# Designing a minibinder against an SRPBCC family protein

The target is an SRPBCC family protein from an Acidimicrobiia bacterium. Its binding site combines a strand near the N-terminus, a hydrophobic loop, and a helix that is largely nonpolar at one end and carries arginines farther along.

Target sequence: MRHIGTALDIDAPADRVWGLLAEFHHWTDWGVSIRRVESEALQVAPGATGRVQTVAGPWLPFRICDVVPGQFWIWDVAGIGATGHHVTPLAGGRCRVEFTAPWIAAPYLAVLRLSLRRLKRLAEAR

The starting binder has 79 residues in three helices, with a long loop between helices 1 and 2.

Starting sequence: MLSEEEKKKLLSMAYDLADAMIAIYEADGDDDEDEFYLYDDDEVYDIYDIKDKILDALENDEDGELFLEFFRKLFVFFF

Predicted structure:
């Protein structure tokens, strides 16, 4: 299935942004749709599982699928292929972050864009 | 199998949801770049182009399989 994405350049090092993106306890700081996260793992790793509580209230199970440390991770939520999260270093100690979704879920891009803006603000705060 | 009335209702809901998401995007619009990509394509589409592509695909979905995928994705993604 084709995927679409939205991207921002962030004025922070890629490894700092990766930490915010990959460590589960940071998810509630930037993920606008996530109220709580629970996992026995501390961060994304292939096959890591957990559950997220949505802002609507329900808990959904998740599984981390592919991870390339410092570059991207993707996940399944409730057994359904969900979003992708990519970090690319840029010159000058900056980076580009892209959030992706299957194209048929394009309306969710607005939520992803809001989350990406939060991540940018979080990463650029000193 | 969905009746024609049920398909029209689901199409209307899909339009309303797409419009609501675009309105949220526009309300949060700022000085950042707003680019959207089709993954297997080097073209850059704005959110309105993507909305039109989805609605066209859903209108041409004669057996309802794309509608079902659309519904499942949105349900899981929005919780």
């Amino acid at each position: 299935m084709r995927h679409i994405g939205t991207a921002l350049d962030i004025d922070a090092p890629a490894d700092r942004v990766w930490g915010l993106l990959a460590e589960f306890h940071h998810w509630t700081d930037w993920g606008v749709s996530i109220r709580r996260v629970e996992s026995e793992a501390l961060q994304v790793a292939p096959g890591a599982t957990g559950r997220v509580q949505t802002v609507a209230g329900p808990w959904l199970p998740f599984r981390i699928c592919d991870v390339v440390p410092g570059q991207f991770w993707i996940w399944d939520v409730a057994g359904i292929g969900a979003t992708g999260h990519h970090v690319t270093p840029l010159a000058g100690g900056r980076c580009r972050v892209e959030f992706t979704a299957p194209w048929i879920a394009a309306p969710y891009l607005a939520v992803l864009r809001l989350s990406l803006r939060r991540l940018k603000r979080l990463a650029e705060a000193r | 199998m969905l009746s024609e009335e049920e398909k029209k209702k689901l199409l209307s809901m899909a339009y309303d949801l797409a419009d609501a998401m675009i309105a949220i995007y526009e309300a949060d619009g700022d000085d950042d770049e707003d680019e959207f990509y089709l993954y297997d394509d080097d073209e850059v589409y704005d959110i309105y182009d993507i909305k039109d592509k989805i609605l066209d695909a859903l209108e041409n979905d004669e057996d309802g399989e794309l509608f079902l995928e659309f519904f499942r994705k949105l349900f899981v993604f929005f919780f």

All structures and binding changes here come from a computational model, and none has been measured. Each trial adds mutations to the working design, the best one so far, and is compared with it. Target residues are labelled as such; all others belong to the binder.

## The target's hydrophobic loop and its surroundings

What would you expect from E35P with K73Y? E35, in the long loop, only grazes the target strand. K73, in helix 3, touches target I80, P102 and I104 and hydrogen-bonds to the backbone of target G81.

Expect stronger binding, probably. P35 makes a backbone hydrogen bond to target T6, while Y73 keeps the lysine's neighbors and adds target A105. A ring plausibly suits this nonpolar patch, and proline may steady the loop, but their effects cannot be separated here. Both are carried forward.

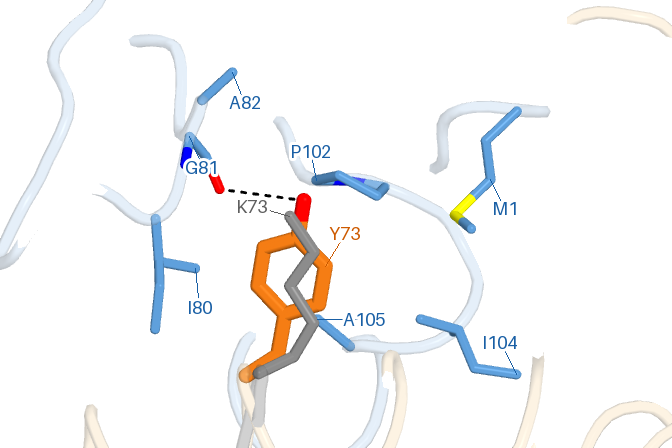
K73Y, with the old side chain gray, the new one orange and target residues, including I80, P102 and I104, blue. These views use one predicted model apiece and draw its polar contacts as dashes; the text counts only contacts that most of the models share.

Should A18F, L38F and I54M together be considered a gain-of-binding variant? A18 in helix 1 touches target P107, loop residue L38 meets target R2 and W103, and I54 in helix 2 rests against target W103, I104 and P107.

Yes, it gains predicted binding. F18 and M54 both reach target A106, and F38 adds target I4. Larger or longer nonpolar side chains may together fill the space around the target loop more fully. All three join the working design.

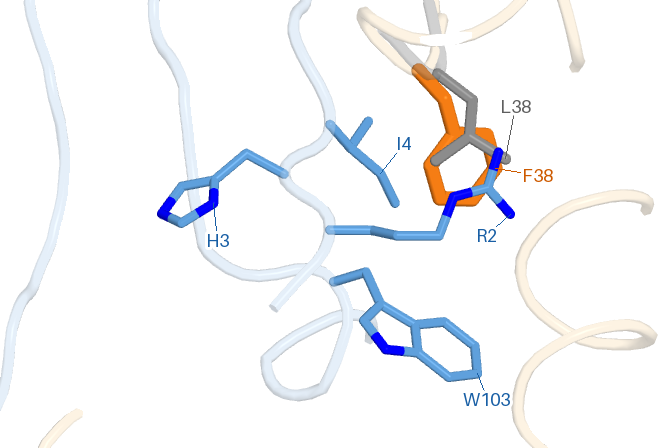
L38F beside target R2, H3, I4 and W103.

What's the binding outcome of D19Y, D34N and F71R? These positions lie in helix 1, the long loop and helix 3, and none holds a consistent contact with the target.

A predicted improvement. The new side chains make no lasting contact either, so the cause is unclear. Elsewhere, Y25 now meets target L114 instead of target R117, and D30 replaces D31 in a salt bridge with target R113, suggesting an indirect effect. All three mutations are kept.

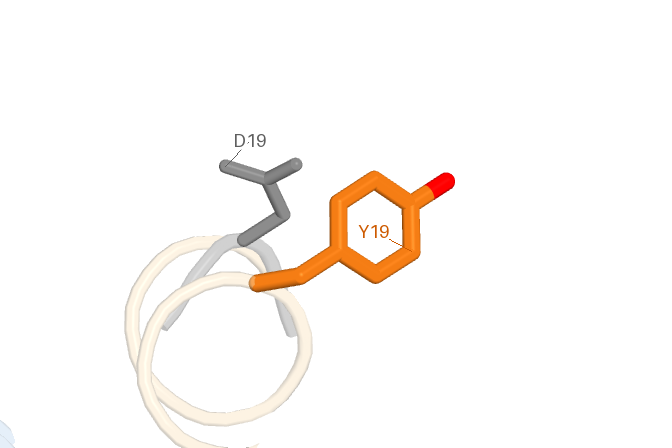
D19Y, with no target residue near enough to draw.

Is the combination of L58W, L66P and F77Q neutral as far as binding goes? L58 in helix 2 brushes target I104. In helix 3, L66 touches target W103 and I104, and F77 touches target A105 and Y108.

No, it's predicted to be highly detrimental. The model cannot place this binder reliably, so its contacts are unknown. Proline may break helix 3, and glutamine removes a nonpolar ring. The working design stays as it is.

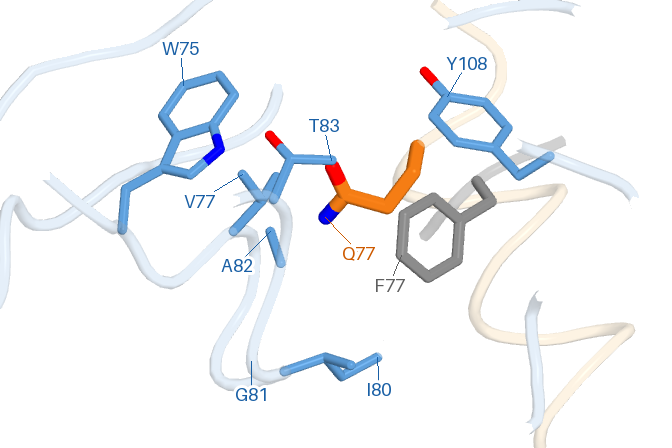
F77Q near target I80, A82 and Y108.

Is the F38Y, E43D and M54F variant predicted to bind more strongly? F38 touches target R2, I4 and W103, loop residue E43 has no regular partner, and M54 lies against target W103, I104, A106 and P107.

No, it appears comparable. F54 covers the same residues as methionine, Y38 loses target W103, and D43 still has no partner. The patch seems able to accommodate a ring at position 54, but the variant is not adopted.

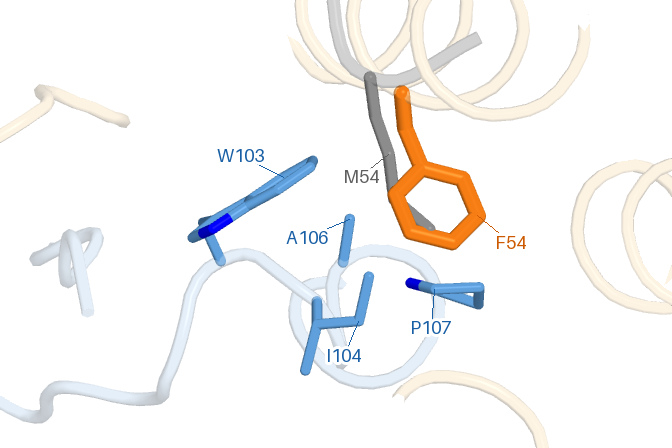
M54F against target W103, I104, A106 and P107.

## The target's helix and neighboring strands

Does F36W with F77L make this a better binder? Loop residue F36 sits between strand and helix, touching target I4, T6, L109 and R113. F77 meets target A105 and Y108.

No, a much worse one by prediction. W36 leaves the strand for target L109, A110 and R113, and L77 retains only target Y108. The whole binder shifts, and Y25 loses its hold on the target helix. Tryptophan may be too bulky for this groove, though L77 could contribute. Neither is kept.

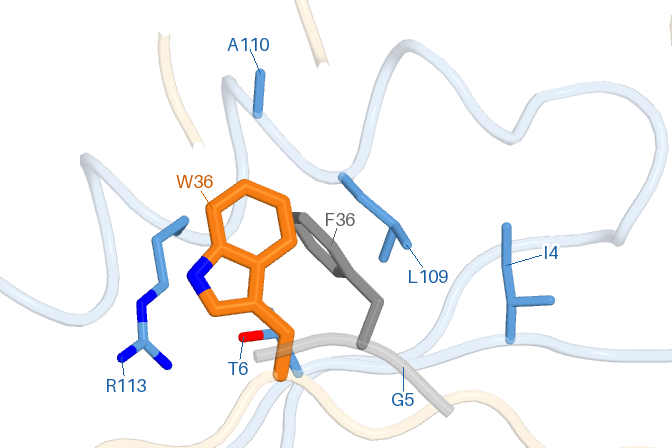
F36W among target I4, T6, L109, A110 and R113.

What would you expect from Y25Q, Y39T and L58V? Y25 in helix 1 lies across target A110, R113 and L114. Loop residue Y39 hydrogen-bonds to target E98 and touches target T100, while L58 skims target I104.

Expect much weaker binding, likely. Q25 has no stable contact, T39 instead bonds with the backbone of target H3, and V58 remains marginal. Losing two broad aromatic surfaces probably outweighs the new backbone pairing. The variant is set aside.

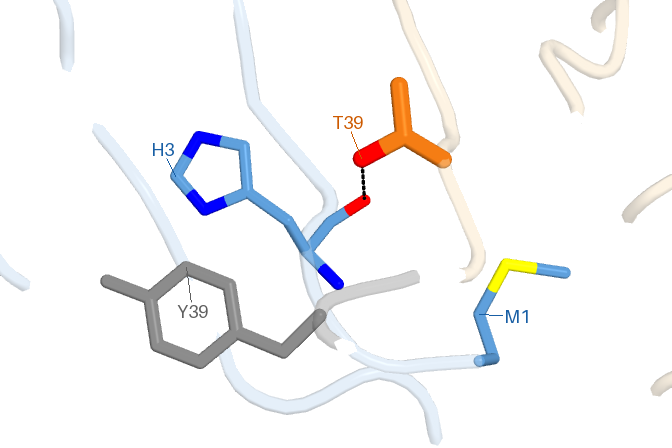
Y39T near target M1 and H3, with the old binder overlaid on the new pose.

Should F18I with F79S be considered a gain-of-binding variant? F18 covers target A106 and P107, and the C-terminal F79 makes a backbone hydrogen bond to target T54.

No, it loses binding in the model. I18 reaches only target P107, and S79 gives up the hydrogen bond, keeping just faint contact. The smaller side chains may leave both areas less snugly fitted, so the working design retains its phenylalanines.

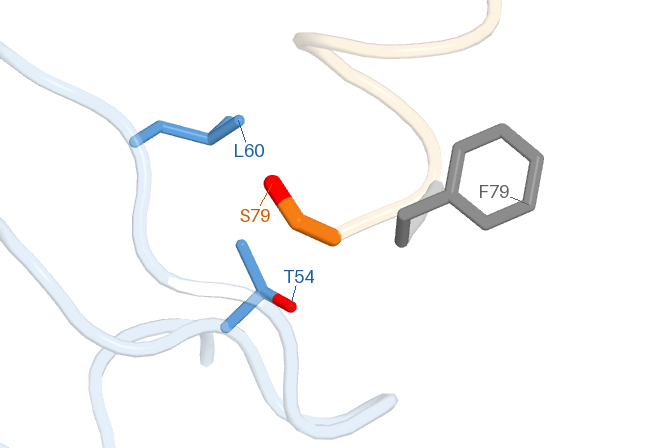
F79S near target T54 and L60, with the old binder overlaid on the new pose.

What's the binding outcome of F18D, G29Q and D41Q? F18 rests on target A106 and P107. In the long loop, G29 makes a backbone hydrogen bond to target R117, and D41 grazes target R2.

A large predicted reduction. No dependable bound arrangement emerges. Burying aspartate against a nonpolar surface is usually costly, and replacing glycine may strain the turn after helix 1; either could explain the result. None is carried forward.

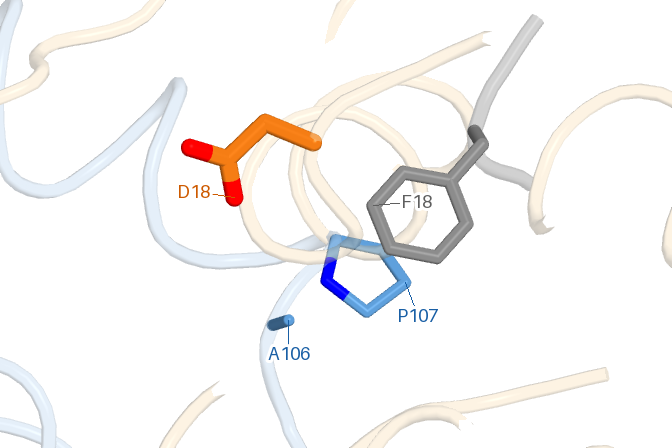
F18D beside target A106 and P107, with the variant overlaid on the earlier design's pose.

Is D28N with L66Q a neutral change? D28, at the end of helix 1, touches target L114 and forms a salt bridge with target R117. L66 contacts target W103 and I104.

Yes, neutral by prediction. N28 keeps target L114 and makes a backbone hydrogen bond to target R117, while Q66 only brushes the leucine's partners. Neither this salt bridge nor the leucine's packing seems essential. The working design is unchanged.

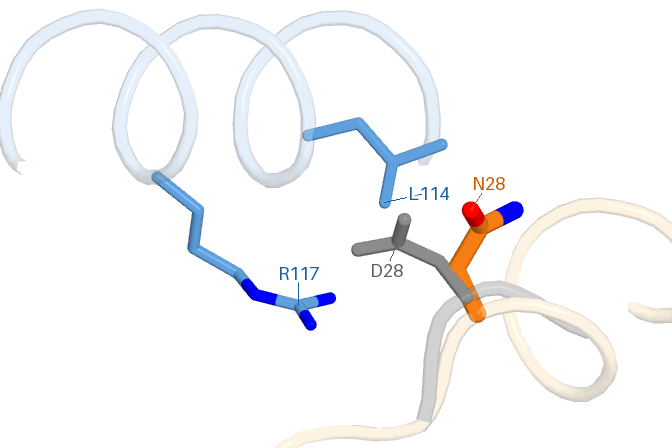
D28N beside target L114 and R117.

Is the F36E, E69I and F79W variant predicted to bind more strongly? F36 occupies the groove lined by target I4, T6, L109 and R113. E69 in helix 3 touches target M1 and I104, and F79 bonds to target T54.

No, it appears to bind far more weakly. E36 makes only a backbone hydrogen bond to target T6, I69 keeps the same neighbors, and W79 loses its hydrogen bond. Taking the ring out of the groove is a likely cause, though not an isolated one. The set is dropped.

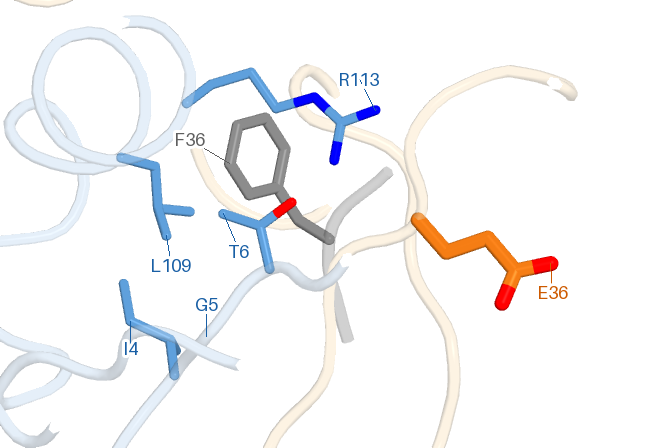
F36E among target I4, T6, L109 and R113.

Do E26D, P35E and K53R make this a better binder? E26 in helix 1 has no consistent partner, P35 bonds to target T6 and leans on target R113, and K53 in helix 2 skims target W103.

No, a worse one in the model. D26 and R53 behave like the residues they replace. E35 keeps the backbone bond but loses target R113, whose salt bridges with D30 and D32 also disappear. Proline may help hold the acidic loop in position, and the working design stands.

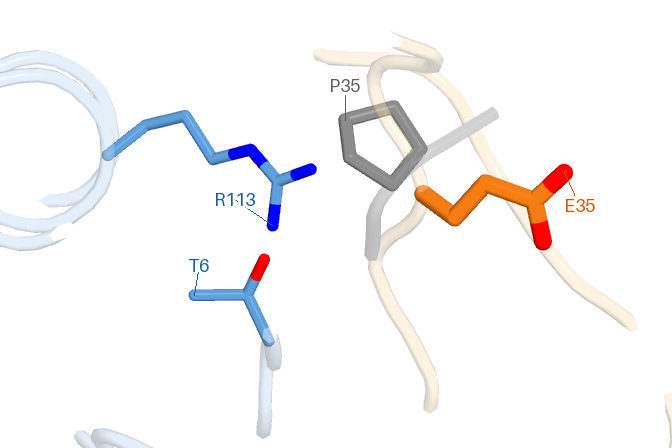
P35E beside target T6 and R113.

## Binder helices 2 and 3

What would you expect from D32S, I50F and F75Q? Loop residue D32 forms a salt bridge with target R113, I50 in helix 2 touches target I4 and L109, and F75 in helix 3 meets target I80.

Expect much weaker binding, probably. S32 and Q75 lose their partners, F50 exchanges target L109 for target W103 and A106, and Y25 loses its helix contacts. Lost charge, lost packing and crowding at position 50 could all contribute. None is retained.

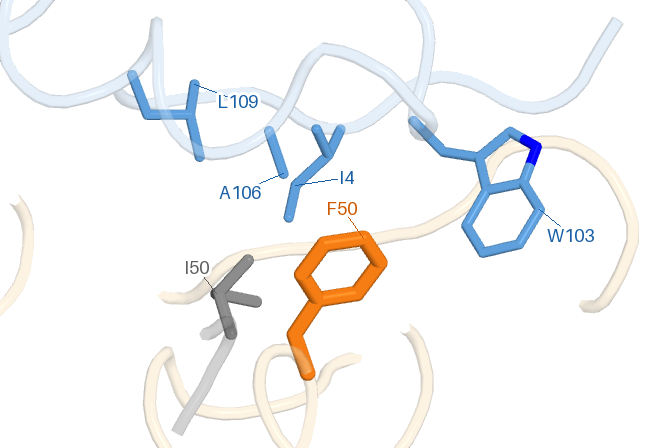
I50F among target I4, W103, A106 and L109.

Should A57L with E69M be considered a gain-of-binding variant? A57 in helix 2 sits against target W103, and E69 touches target M1 and I104.

No, predicted binding falls sharply. L57 still meets target W103, M69 keeps only target M1, and F36 loses target I4. These modest changes do not readily explain so large a drop, although leucine might crowd the tryptophan. The pair is discarded.

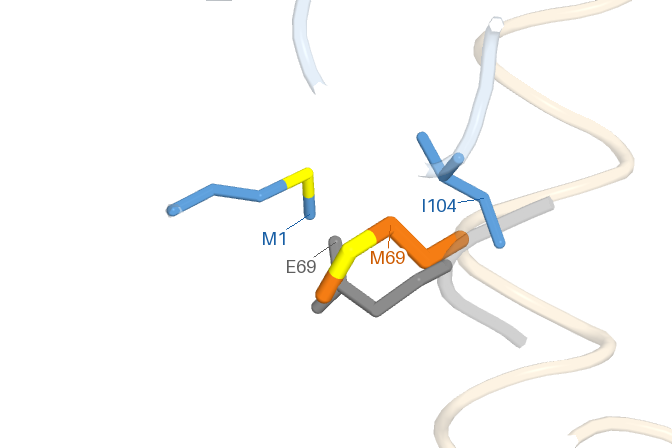
E69M beside target M1 and I104.

What's the binding outcome of P35K, L58F and F78V? P35 engages target T6 and R113, L58 lightly touches target I104, and F78 in helix 3 has no lasting contact.

A large computed reduction. K35 keeps both partners, F58 settles against target I104, and V78 grazes target A56, but D30 loses its salt bridge with target R113. Lysine may loosen the loop or repel that arginine, while the other mutations could disturb the binder's own core. The working design remains.

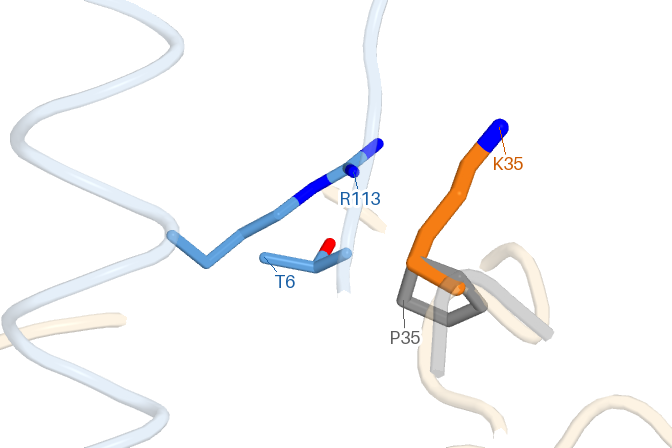
P35K beside target T6 and R113.

Is F38Y with M54F, this time without E43D, a neutral change? F38 contacts target R2, I4 and W103, and M54 contacts target W103, I104, A106 and P107.

Yes, it is modelled as neutral. Again Y38 lets go of target W103, while F54 preserves the methionine's contacts. This suggests that E43D has little effect in the earlier combination and that the pair is tolerated. It is not adopted.

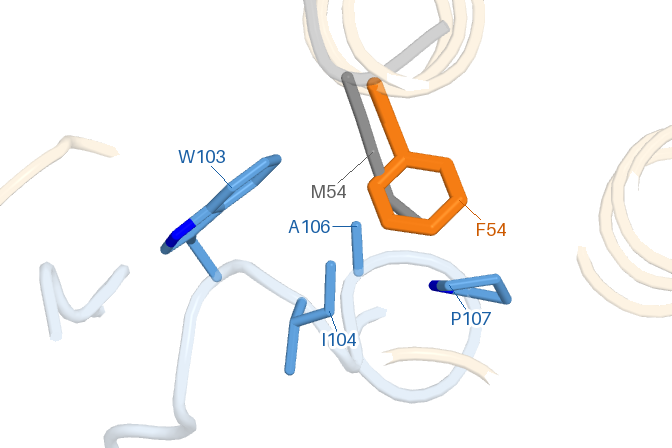
M54F with target W103, I104, A106 and P107 around it.

## The binder's long loop along the target strand

Is the D30A, Y37V and F38Y variant predicted to bind more strongly? D30 pairs with target R113 and touches target R117. Y37 bonds backbone to backbone with target G5 and also hydrogen-bonds to target E98, while F38 meets target R2, I4 and W103.

No, it appears to bind far more weakly. A30 loses both arginines, V37 moves to target L109, and Y38 takes over the contacts with target G5 and E98. The loop seems to slip by one residue. Since F38Y is tolerated in other combinations, D30A and Y37V are the likelier causes. The variant is set aside.

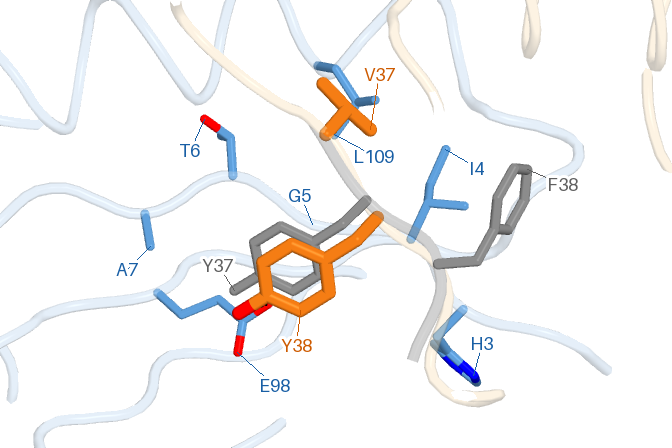
Y37V and F38Y near target I4, G5, T6, E98 and L109.

Do D30E, F36L and F38I make this a better binder? D30 engages target R113 and R117, F36 spans target I4, T6, L109 and R113, and F38 touches target R2, I4 and W103.

No, the prediction is a much worse one. E30 has no stable partner despite keeping its charge, L36 holds only target L109, and I38 only target I4. Shape and reach seem to matter here as well as chemical class. None is kept.

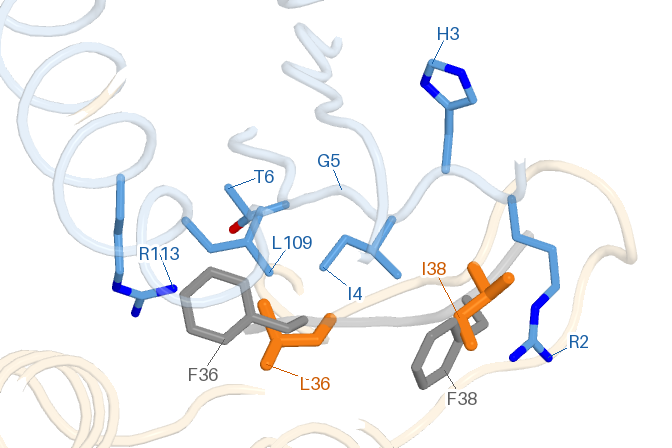
F36L and F38I near target R2, I4, T6, L109 and R113.

What would you expect from Y39F with I50P? Y39 touches target T100 and hydrogen-bonds to target E98, while I50 rests against target I4 and L109.

Expect much weaker binding, likely. The model finds no trustworthy placement for the binder. Proline probably disrupts helix 2, although losing the tyrosine hydroxyl may also count. The working design is unchanged.

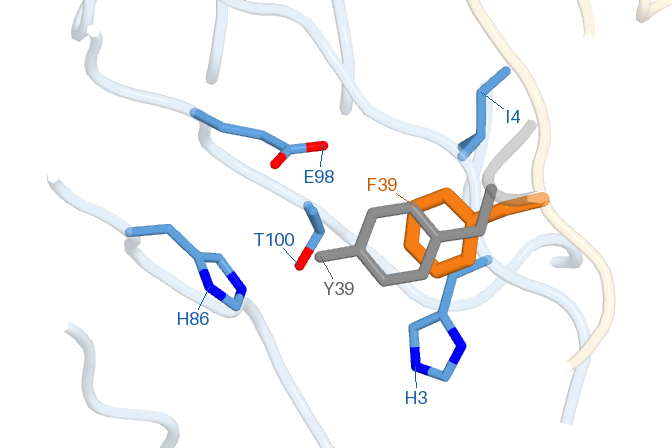
Y39F near target H3, H86, E98 and T100.

## What this target wants from a binder

The best design overall is the one from the third trial, carrying A18F, D19Y, D34N, E35P, L38F, I54M, F71R and K73Y. It is predicted to bind far better than the starting design, and its interface is modelled with confidence.

Final sequence: MLSEEEKKKLLSMAYDLFYAMIAIYEADGDDDENPFYFYDDDEVYDIYDIKDKMLDALENDEDGELFLEFRRYLFVFFF

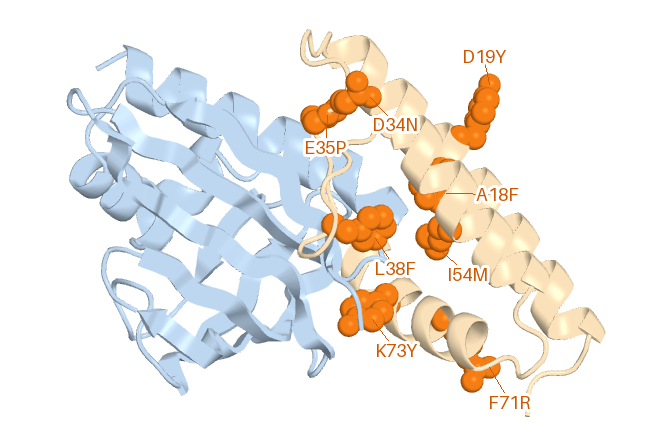
The final complex, with the target pale blue, the binder pale orange and side chains that differ from the start as orange spheres.

Because every trial combines mutations, preferences at single positions are inferences. Along the target strand, the predictions favor P35 followed by an aromatic run: F36 between target I4 and L109, Y37 paired with target G5, a ring at position 38, and Y39 reaching target E98.

On the target helix, they favor F18 over target A106 and P107, Y25 across target A110, R113 and L114, and aspartates at positions 30 and 32 facing target R113. Around the target's hydrophobic loop, they favor methionine or phenylalanine at position 54, a small A57, and aromatic Y73 and F77, with I50 supplying nonpolar contact nearby.

The predictions tolerate D28N with L66Q. They disfavor variants that put proline inside the binder's helices, place a charge at position 18 or 36, shrink the contacting aromatics, or add bulk at positions 36, 50 and 57.